Mutating a minibinder against a Paenibacillus YopX family protein

Target, a YopX family protein from Paenibacillus: MSREYKFRAWDGTEMYTPILADGKIYRCGRDFEDGNDAPHDNLMQYTGLKDKMGTGIYEGDILKVPDLYETPENTSMTYHNEIIRFSNCAFRLGNQLLCDYAEYVADECEVIGSKYTHPHLLKEGEGCSI

Starting binder: SLPKIAIVTLDDGQEVEVRVKDYRFNKNKPARRRAILPDGSTVIIRLDRDAKTGSVRVTVYHKGKKYIKILN

Predicted structure:
Amino acid sequence: MSREYKFRAWDGTEMYTPILADGKIYRCGRDFEDGNDAPHDNLMQYTGLKDKMGTGIYEGDILKVPDLYETPENTSMTYHNEIIRFSNCAFRLGNQLLCDYAEYVADECEVIGSKYTHPHLLKEGEGCSI
Amino acid sequence: SLPKIAIVTLDDGQEVEVRVKDYRFNKNKPARRRAILPDGSTVIIRLDRDAKTGSVRVTVYHKGKKYIKILN
């Protein structure tokens, strides 16, 4: 029943594990005690799922996903990138519900970056695309 | 070898028919296909060959679950 609740934050340069309190983000305990909240809102929720390498999957992660085709003519192993989003009360792999793909993601997909660290991996070459 | 048909029964009782001849795969190159079931839900179907035995392995992913059937 209980789920693991974890967050990851991006400060413009690096990922860190935030302290969340009073509706604010703090980089560390000292900043929390001093009231020095983070000047950003780049917060990413853990999905509760891991990729095929055992890497935990967070909101904003970019996954390398095998291509799916309607016909058997494609015999080459090709891939595309999908971003993990949270919208409409659910995690999504691209536009699909992540929960519907949980075992597929665990078997076949790999985290290769995030929208913050690797924006160039997003479709259309845009680092800020939504 | 004679093409085979696998019937994969899901936990909700739906049956997924997999016609092996419709896929091009081997031990090094699995084949994958997405399909929509009558209830509107998505399945991902994977076929490959076991490198040791040469048997066809059919994997069906549906609603966060995985089903595996080995064909002789």

All structures and binding effects described here come from computation, not measurement.

1. Problem: Binder His62 grazes target Asp100, while binder Lys66 contacts target Glu103 and forms a salt bridge with Asp107. Does His62→Ile + Lys66→His gain or lose affinity compared with the starting design? Solution: It loses predicted affinity and is discarded. Ile62 makes no stable contact, and His66 hydrogen-bonds to Glu103 but lacks the salt bridge. A mostly neutral histidine may suit this acidic helix less well than lysine.

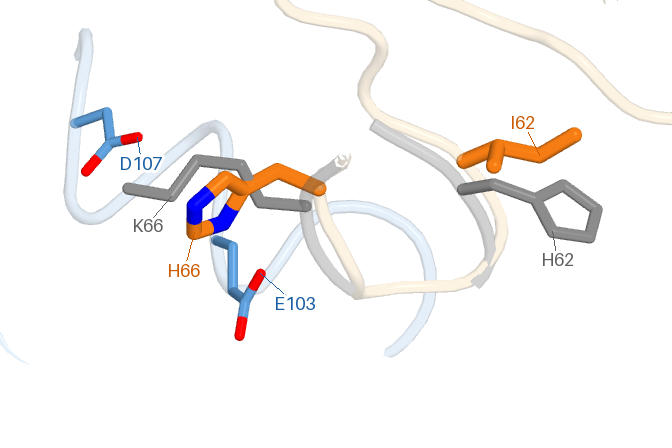
Lys66→His + His62→Ile with target Glu103 and Asp107; old side chains are gray, new ones orange and target residues blue. Dashes in these pictures mark polar contacts in a single prediction; some don't hold up in repeat predictions, and the text doesn't count them.

2. Problem: Binder Thr42 brushes target Tyr101, while binder Tyr61 lies against target Glu103, Tyr104 and Asp107, hydrogen-bonding to the last. Is Thr42→Ile + Tyr61→Leu bad news for binding? Solution: Yes, predicted binding suffers greatly. No reliable bound arrangement emerges, so losing the aromatic ring is only a possible cause.

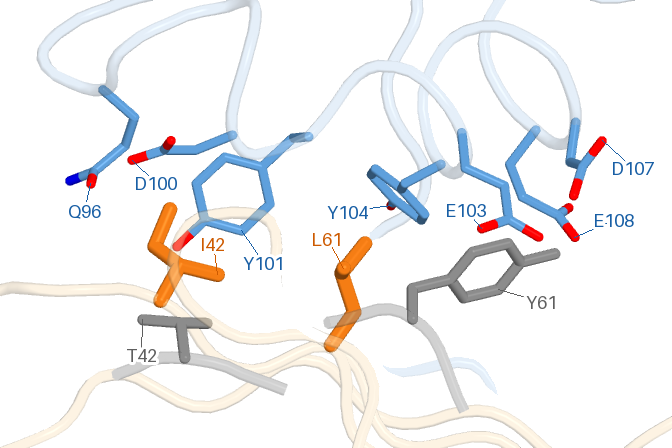
Tyr61→Leu + Thr42→Ile with target Tyr101, Glu103, Tyr104 and Asp107.

3. Problem: Binder Asp22, in a loop, skims target Pro72, and binder Ile44, on strand 4, nestles against target Leu68, Tyr101 and Tyr104. Is Asp22→Glu + Ile44→Arg a gain-of-binding variant? Solution: No, it is predicted to lose binding. Glu22 stays peripheral and Arg44 keeps the tyrosines, but both Arg44 and binder Arg32 lose Leu68. This hydrophobic patch probably accommodates a charge poorly.

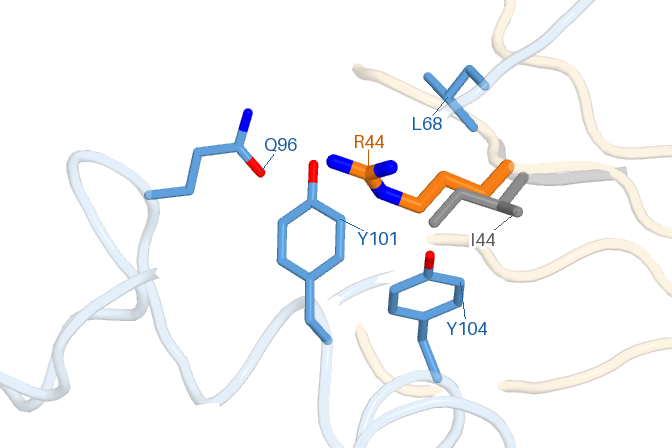
Ile44→Arg with target Leu68, Tyr101 and Tyr104.

4. Problem: Binder Arg32, on strand 3, touches target Pro66 and Leu68 and pairs with Glu108; binder Tyr61 rests on the target helix around Tyr104. Would Arg32→Ser + Tyr61→Asn strengthen the grip? Solution: No, the modelled grip weakens sharply. The binder cannot be placed with confidence, perhaps because small polar side chains leave too little packing surface.

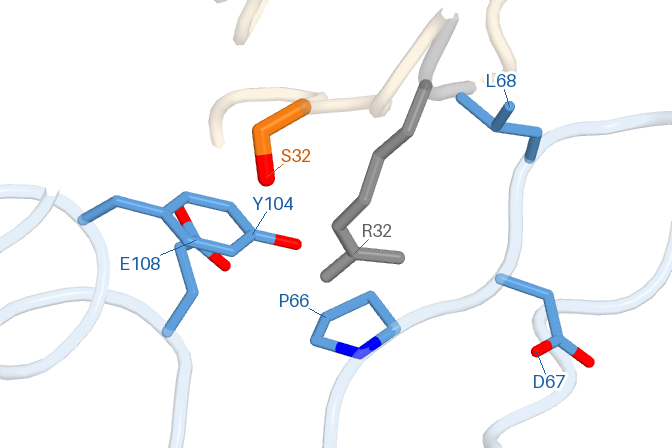
Arg32→Ser with target Pro66, Leu68 and Glu108.

5. Problem: Binder Thr42 just reaches target Tyr101, and binder Lys66 meets target Glu103 and Asp107. Would Thr42→Asn + Lys66→Arg bind more weakly or more strongly? Solution: Probably neither; predicted binding is roughly equal, and the starting design stays. Asn42 grazes target Gln96 and Tyr101, while Arg66 forms salt bridges with both acids. Either positive side chain seems adequate here.

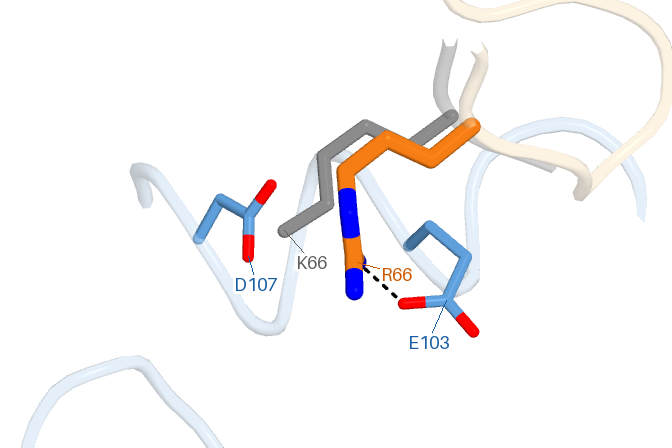
Lys66→Arg with target Glu103 and Asp107.

6. Problem: Binder Ile44 fills the target's Leu68 patch, and binder Tyr61 hydrogen-bonds to target Asp107. How does Ile44→Met + Tyr61→Phe compare with the best design so far? Solution: It is predicted to underperform. Both residues keep their packing partners, but phenylalanine lacks the hydrogen-bonding hydroxyl, and binder Arg32 leaves Leu68. These losses may outweigh new contacts from binder Tyr23 to target Pro72 and binder Arg46 to Asp107.

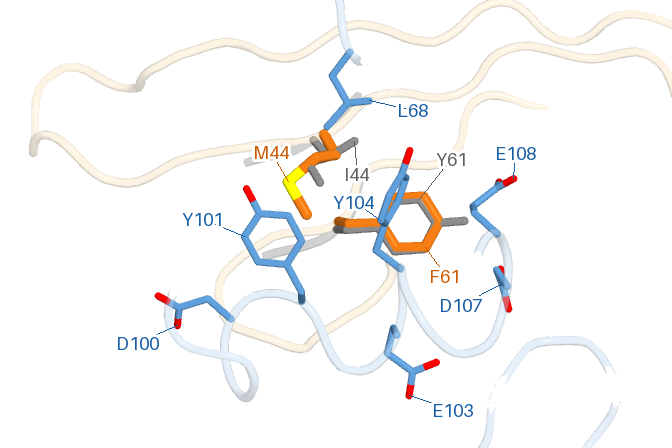
Tyr61→Phe + Ile44→Met with target Leu68, Tyr101, Tyr104 and Asp107.

7. Problem: Binder Lys29, in a loop, brushes target Thr75 and Met77; binder Arg32 contacts target Pro66, Leu68 and Glu108. Does Lys29→Val + Arg32→Leu gain or lose affinity? Solution: It gains predicted affinity, and both mutations carry forward. Val29 settles against target Ser76. Leu32 keeps Pro66 and Leu68 without the Glu108 salt bridge, and binder Arg46 loses its packing against Glu108. Nonpolar side chains plausibly fit these surfaces better, though neither mutation can be credited alone.

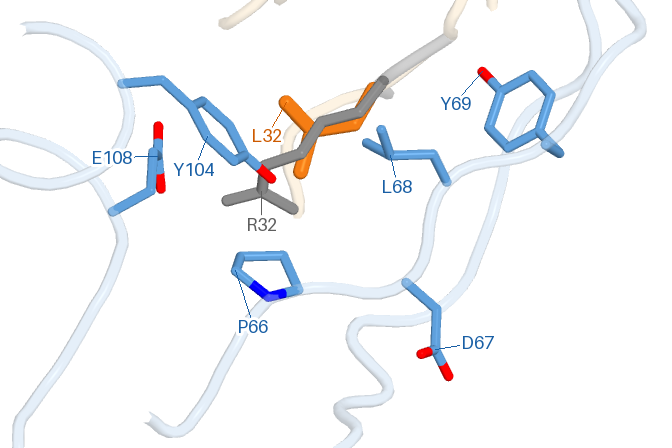
Arg32→Leu with target Pro66, Leu68 and Glu108.

8. Problem: Binder Phe25 has no lasting target contact, and binder Leu32 leans on target Pro66 and Leu68. Is Phe25→Lys + Leu32→His bad news for binding? Solution: Yes, predicted binding falls steeply. Lys25 remains unengaged, His32 keeps both partners and hydrogen-bonds to target Glu108, and binder Val29 and Arg46 add packing. The contacts do not explain the drop.

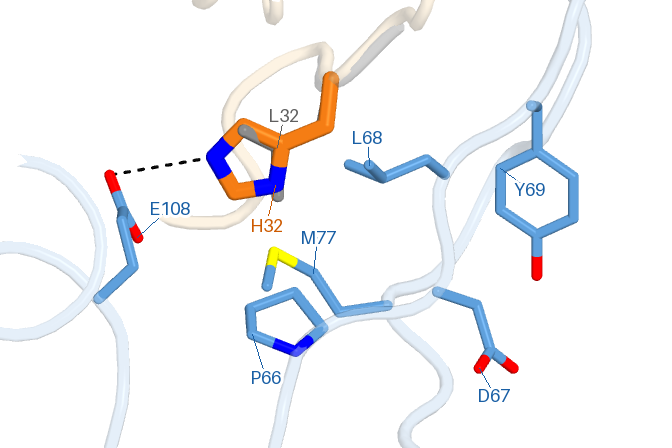
Leu32→His with target Pro66, Leu68 and Glu108.

9. Problem: Binder Leu32 covers target Pro66 and Leu68, while binder loop residue Lys63 skims target Cys99 and Asp100. Should Leu32→Ile + Lys63→Arg count as a gain-of-binding variant? Solution: No, computed binding declines. Arg63 stays marginal. Ile32 gains a backbone hydrogen bond with target Tyr69 but loses Pro66, and binder Lys66 loses a salt bridge to target Glu103. Branching nearer the backbone may fit position 32 less well.

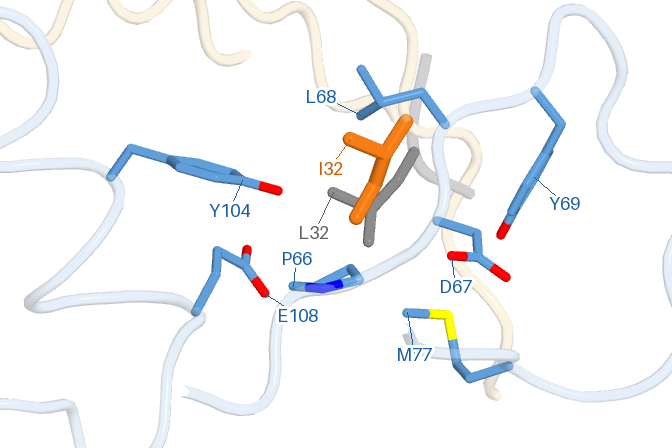
Leu32→Ile with target Pro66, Leu68 and Tyr69.

10. Problem: Binder Asp22 lightly touches target Pro72, and binder Arg46, on strand 4, forms a salt bridge with target Glu108. Would Asp22→Ser + Arg46→Thr strengthen the grip? Solution: No, the predicted grip weakens. Ser22 still grazes Pro72 and binder Val29 gains target Met77, but Thr46 has no steady partner. The missing charge pair is the likely cost.

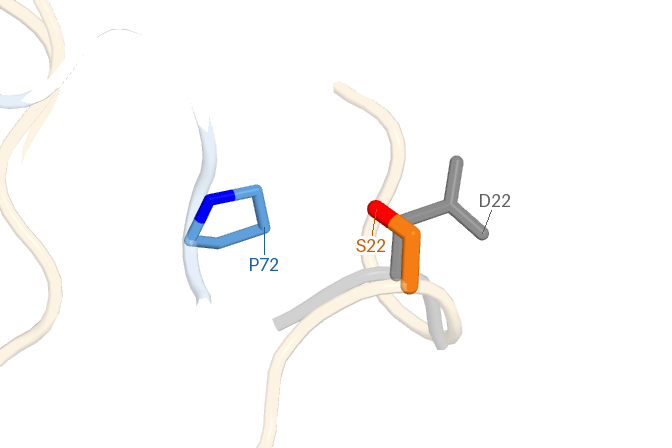
Asp22→Ser with target Pro72.

11. Problem: Binder Leu32 touches target Pro66 and Leu68, and binder Arg33 runs along the target loop from Tyr69 to Pro72. Would Leu32→Val + Arg33→Trp bind more weakly or more strongly? Solution: More weakly, the prediction says. Val32 instead meets target Asn74 and Met77, binder Pro30 hydrogen-bonds to Asn74, and Trp33 retains only target Thr71 and Pro72. Strand 3 appears to shift away from Leu68.

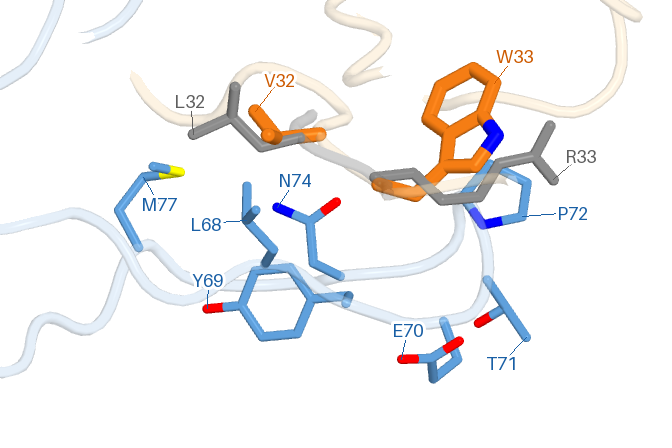
Leu32→Val + Arg33→Trp with target Leu68, Thr71, Pro72, Asn74 and Met77.

12. Problem: Binder Pro30 rests on target Met77; binder Arg34 touches target Leu68 and pairs with Glu70. How does Pro30→Tyr + Arg34→Ile compare with the best design so far? Solution: It is expected to underperform. Tyr30 keeps Met77, while Ile34 trades the salt bridge for more packing and a backbone hydrogen bond with target Tyr69. The contacts give no clear cause, though losing proline's rigidity could matter.

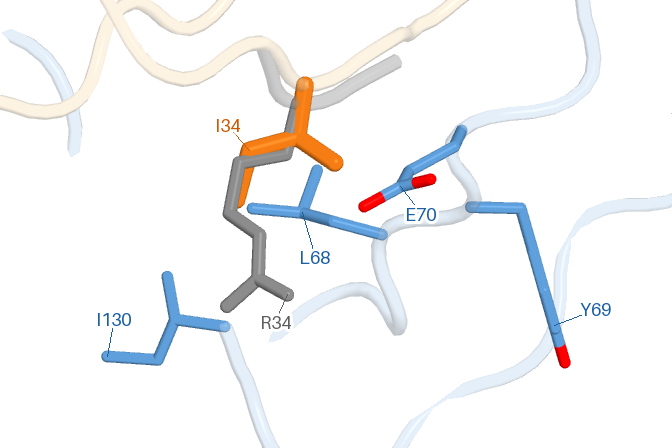
Arg34→Ile with target Leu68, Tyr69 and Glu70.

13. Problem: Binder Val29 contacts target Ser76, and binder Arg33 lines target Tyr69 through Pro72. Does Val29→Leu + Arg33→Lys gain or lose affinity? Solution: Predicted affinity drops heavily. Both swaps are chemically conservative, yet no dependable complex emerges, leaving no contacts to explain why.

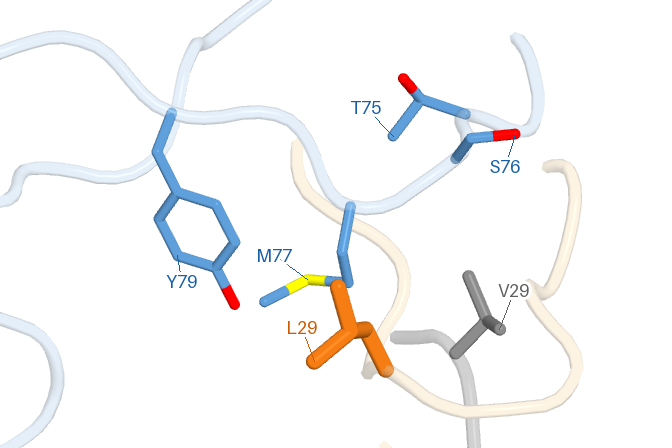
Val29→Leu, overlaid on the earlier design's pose, with target Thr75, Ser76 and Met77.

14. Problem: Binder Arg24 brushes target Thr75, and binder Tyr61, on strand 5, hydrogen-bonds to target Asp107. Is Arg24→Gln + Tyr61→His bad news for binding? Solution: Yes, modelled binding suffers. Gln24 has no stable contact, and His61 preserves the packing without the hydrogen bond. Although binder Leu32 and Arg46 gain packing against target Glu108, the result again suggests that tyrosine's hydroxyl matters.

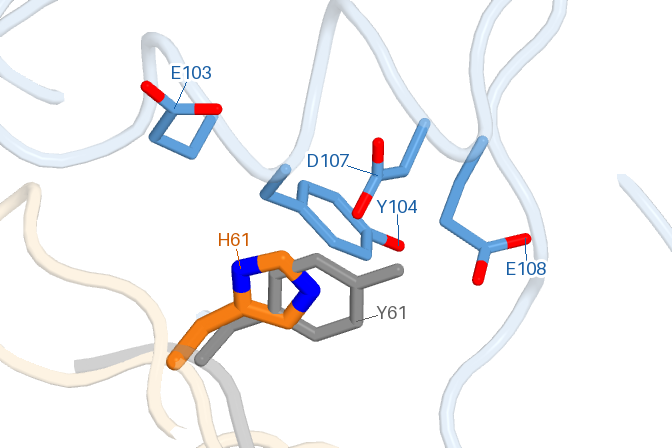
Tyr61→His with target Glu103, Tyr104 and Asp107.

15. Problem: Binder Ile44 contacts target Leu68, Tyr101 and Tyr104, while binder Lys63 grazes target Cys99 and Asp100. Is Ile44→Met + Lys63→Tyr a gain-of-binding variant? Solution: No, predicted binding is far weaker. Tyr63 lies against Asp100, but Met44 loses Leu68 and binder Lys66 loses its salt bridge to target Glu103. Flexible methionine may fill the patch less well, though neither methionine variant isolates that effect.

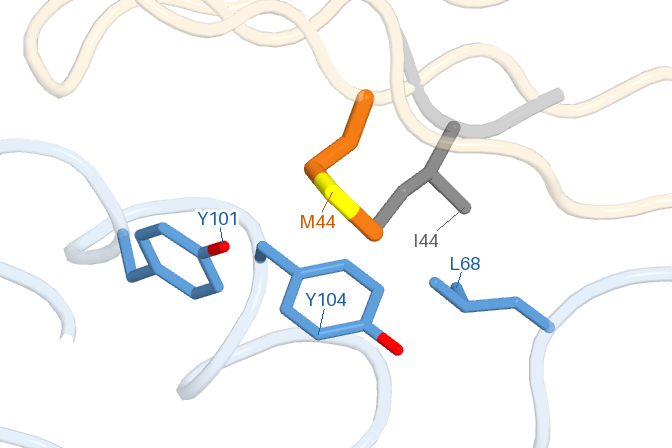
Ile44→Met with target Leu68, Tyr101 and Tyr104.

16. Problem: Binder Lys21, in a loop, makes no lasting contact; binder Arg34, on strand 3, touches target Leu68 and pairs with Glu70. Would Lys21→Glu + Arg34→Glu strengthen the grip? Solution: Yes, predicted binding strengthens, and both mutations carry forward. Glu21 stays unengaged, while Glu34 keeps Leu68 and exchanges the salt bridge for a hydrogen bond to target Tyr101. Binder Arg24 now hydrogen-bonds to target Pro72's backbone, and binder Leu32 reaches target Glu108. Glutamate may seat the strand better by accepting tyrosine's hydrogen bond, but the two mutations' effects cannot be separated.

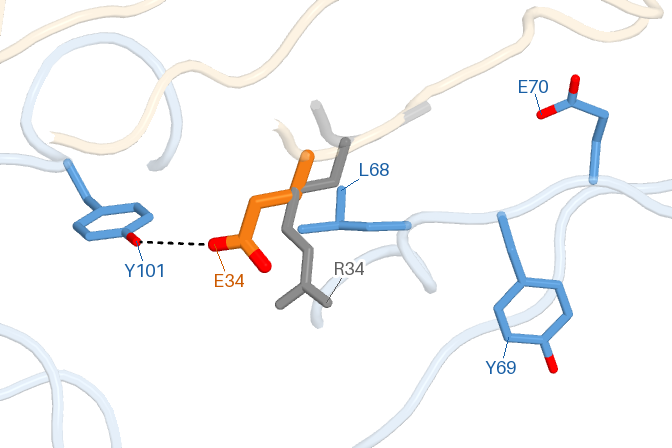
Arg34→Glu with target Leu68, Glu70 and Tyr101.

17. Problem: Binder Ala31 touches target Glu70; binder Leu32 contacts target Leu68 and Glu108 and shares a backbone hydrogen bond with Tyr69. Would Ala31→Phe + Leu32→Ile bind more weakly or more strongly? Solution: Weaker binding is predicted. Phe31 adds Tyr69, but Ile32 keeps only the backbone bond, and binder Arg24 loses hydrogen bonds to target Glu70, Pro72 and Asn74. Added bulk or altered branching may disturb the fit against this loop.

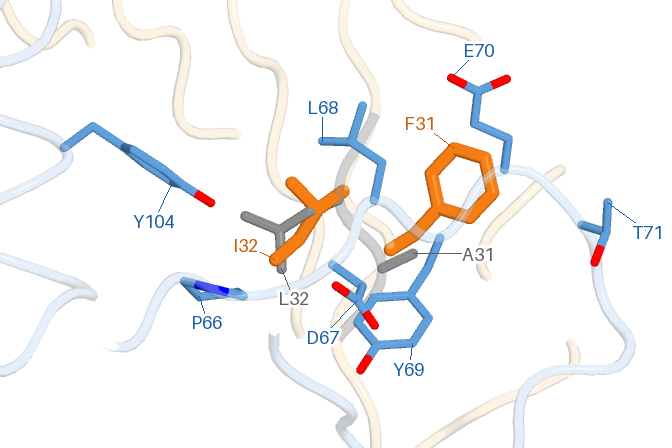
Leu32→Ile + Ala31→Phe with target Leu68, Tyr69 and Glu70.

The best design overall carries Lys21→Glu + Lys29→Val + Arg32→Leu + Arg34→Glu. Its interface is confidently modelled, and it is predicted to bind far better than the starting binder.

Final binder: SLPKIAIVTLDDGQEVEVRVEDYRFNKNVPALREAILPDGSTVIIRLDRDAKTGSVRVTVYHKGKKYIKILN

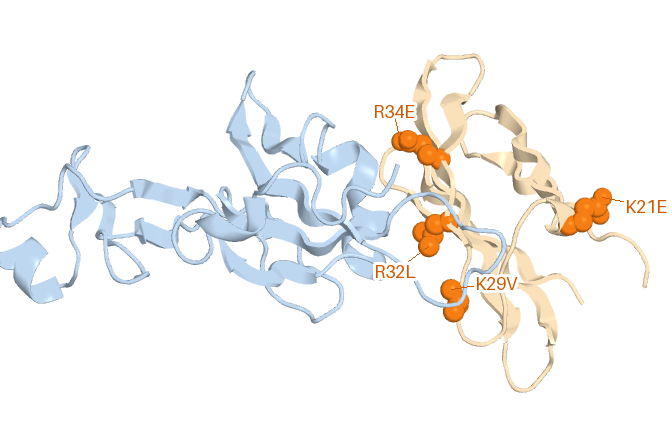
The final complex, target pale blue and binder pale orange, with side chains that differ from the start as orange spheres.

What does this target want from a binder? Because mutations come in pairs, single-position preferences are inferences. The predictions favor binder Leu32 and Ile44 as nonpolar cover for target Leu68, with binder Glu34 hydrogen-bonding to target Tyr101. Along the target's acidic helical face, they favor binder Tyr61 with both ring and hydroxyl, Arg46, and lysine or arginine at 66, while binder Gly64 supplies a backbone bond. Against the target loop from Tyr69 to Met77, they favor binder Arg24 and Arg33 alongside compact Val29, Pro30 and Ala31. They disfavor replacing the binder's Tyr61 or Leu32, putting arginine or methionine at 44, removing the charge at 46 or 66, and adding bulky aromatics at 30, 31 or 33.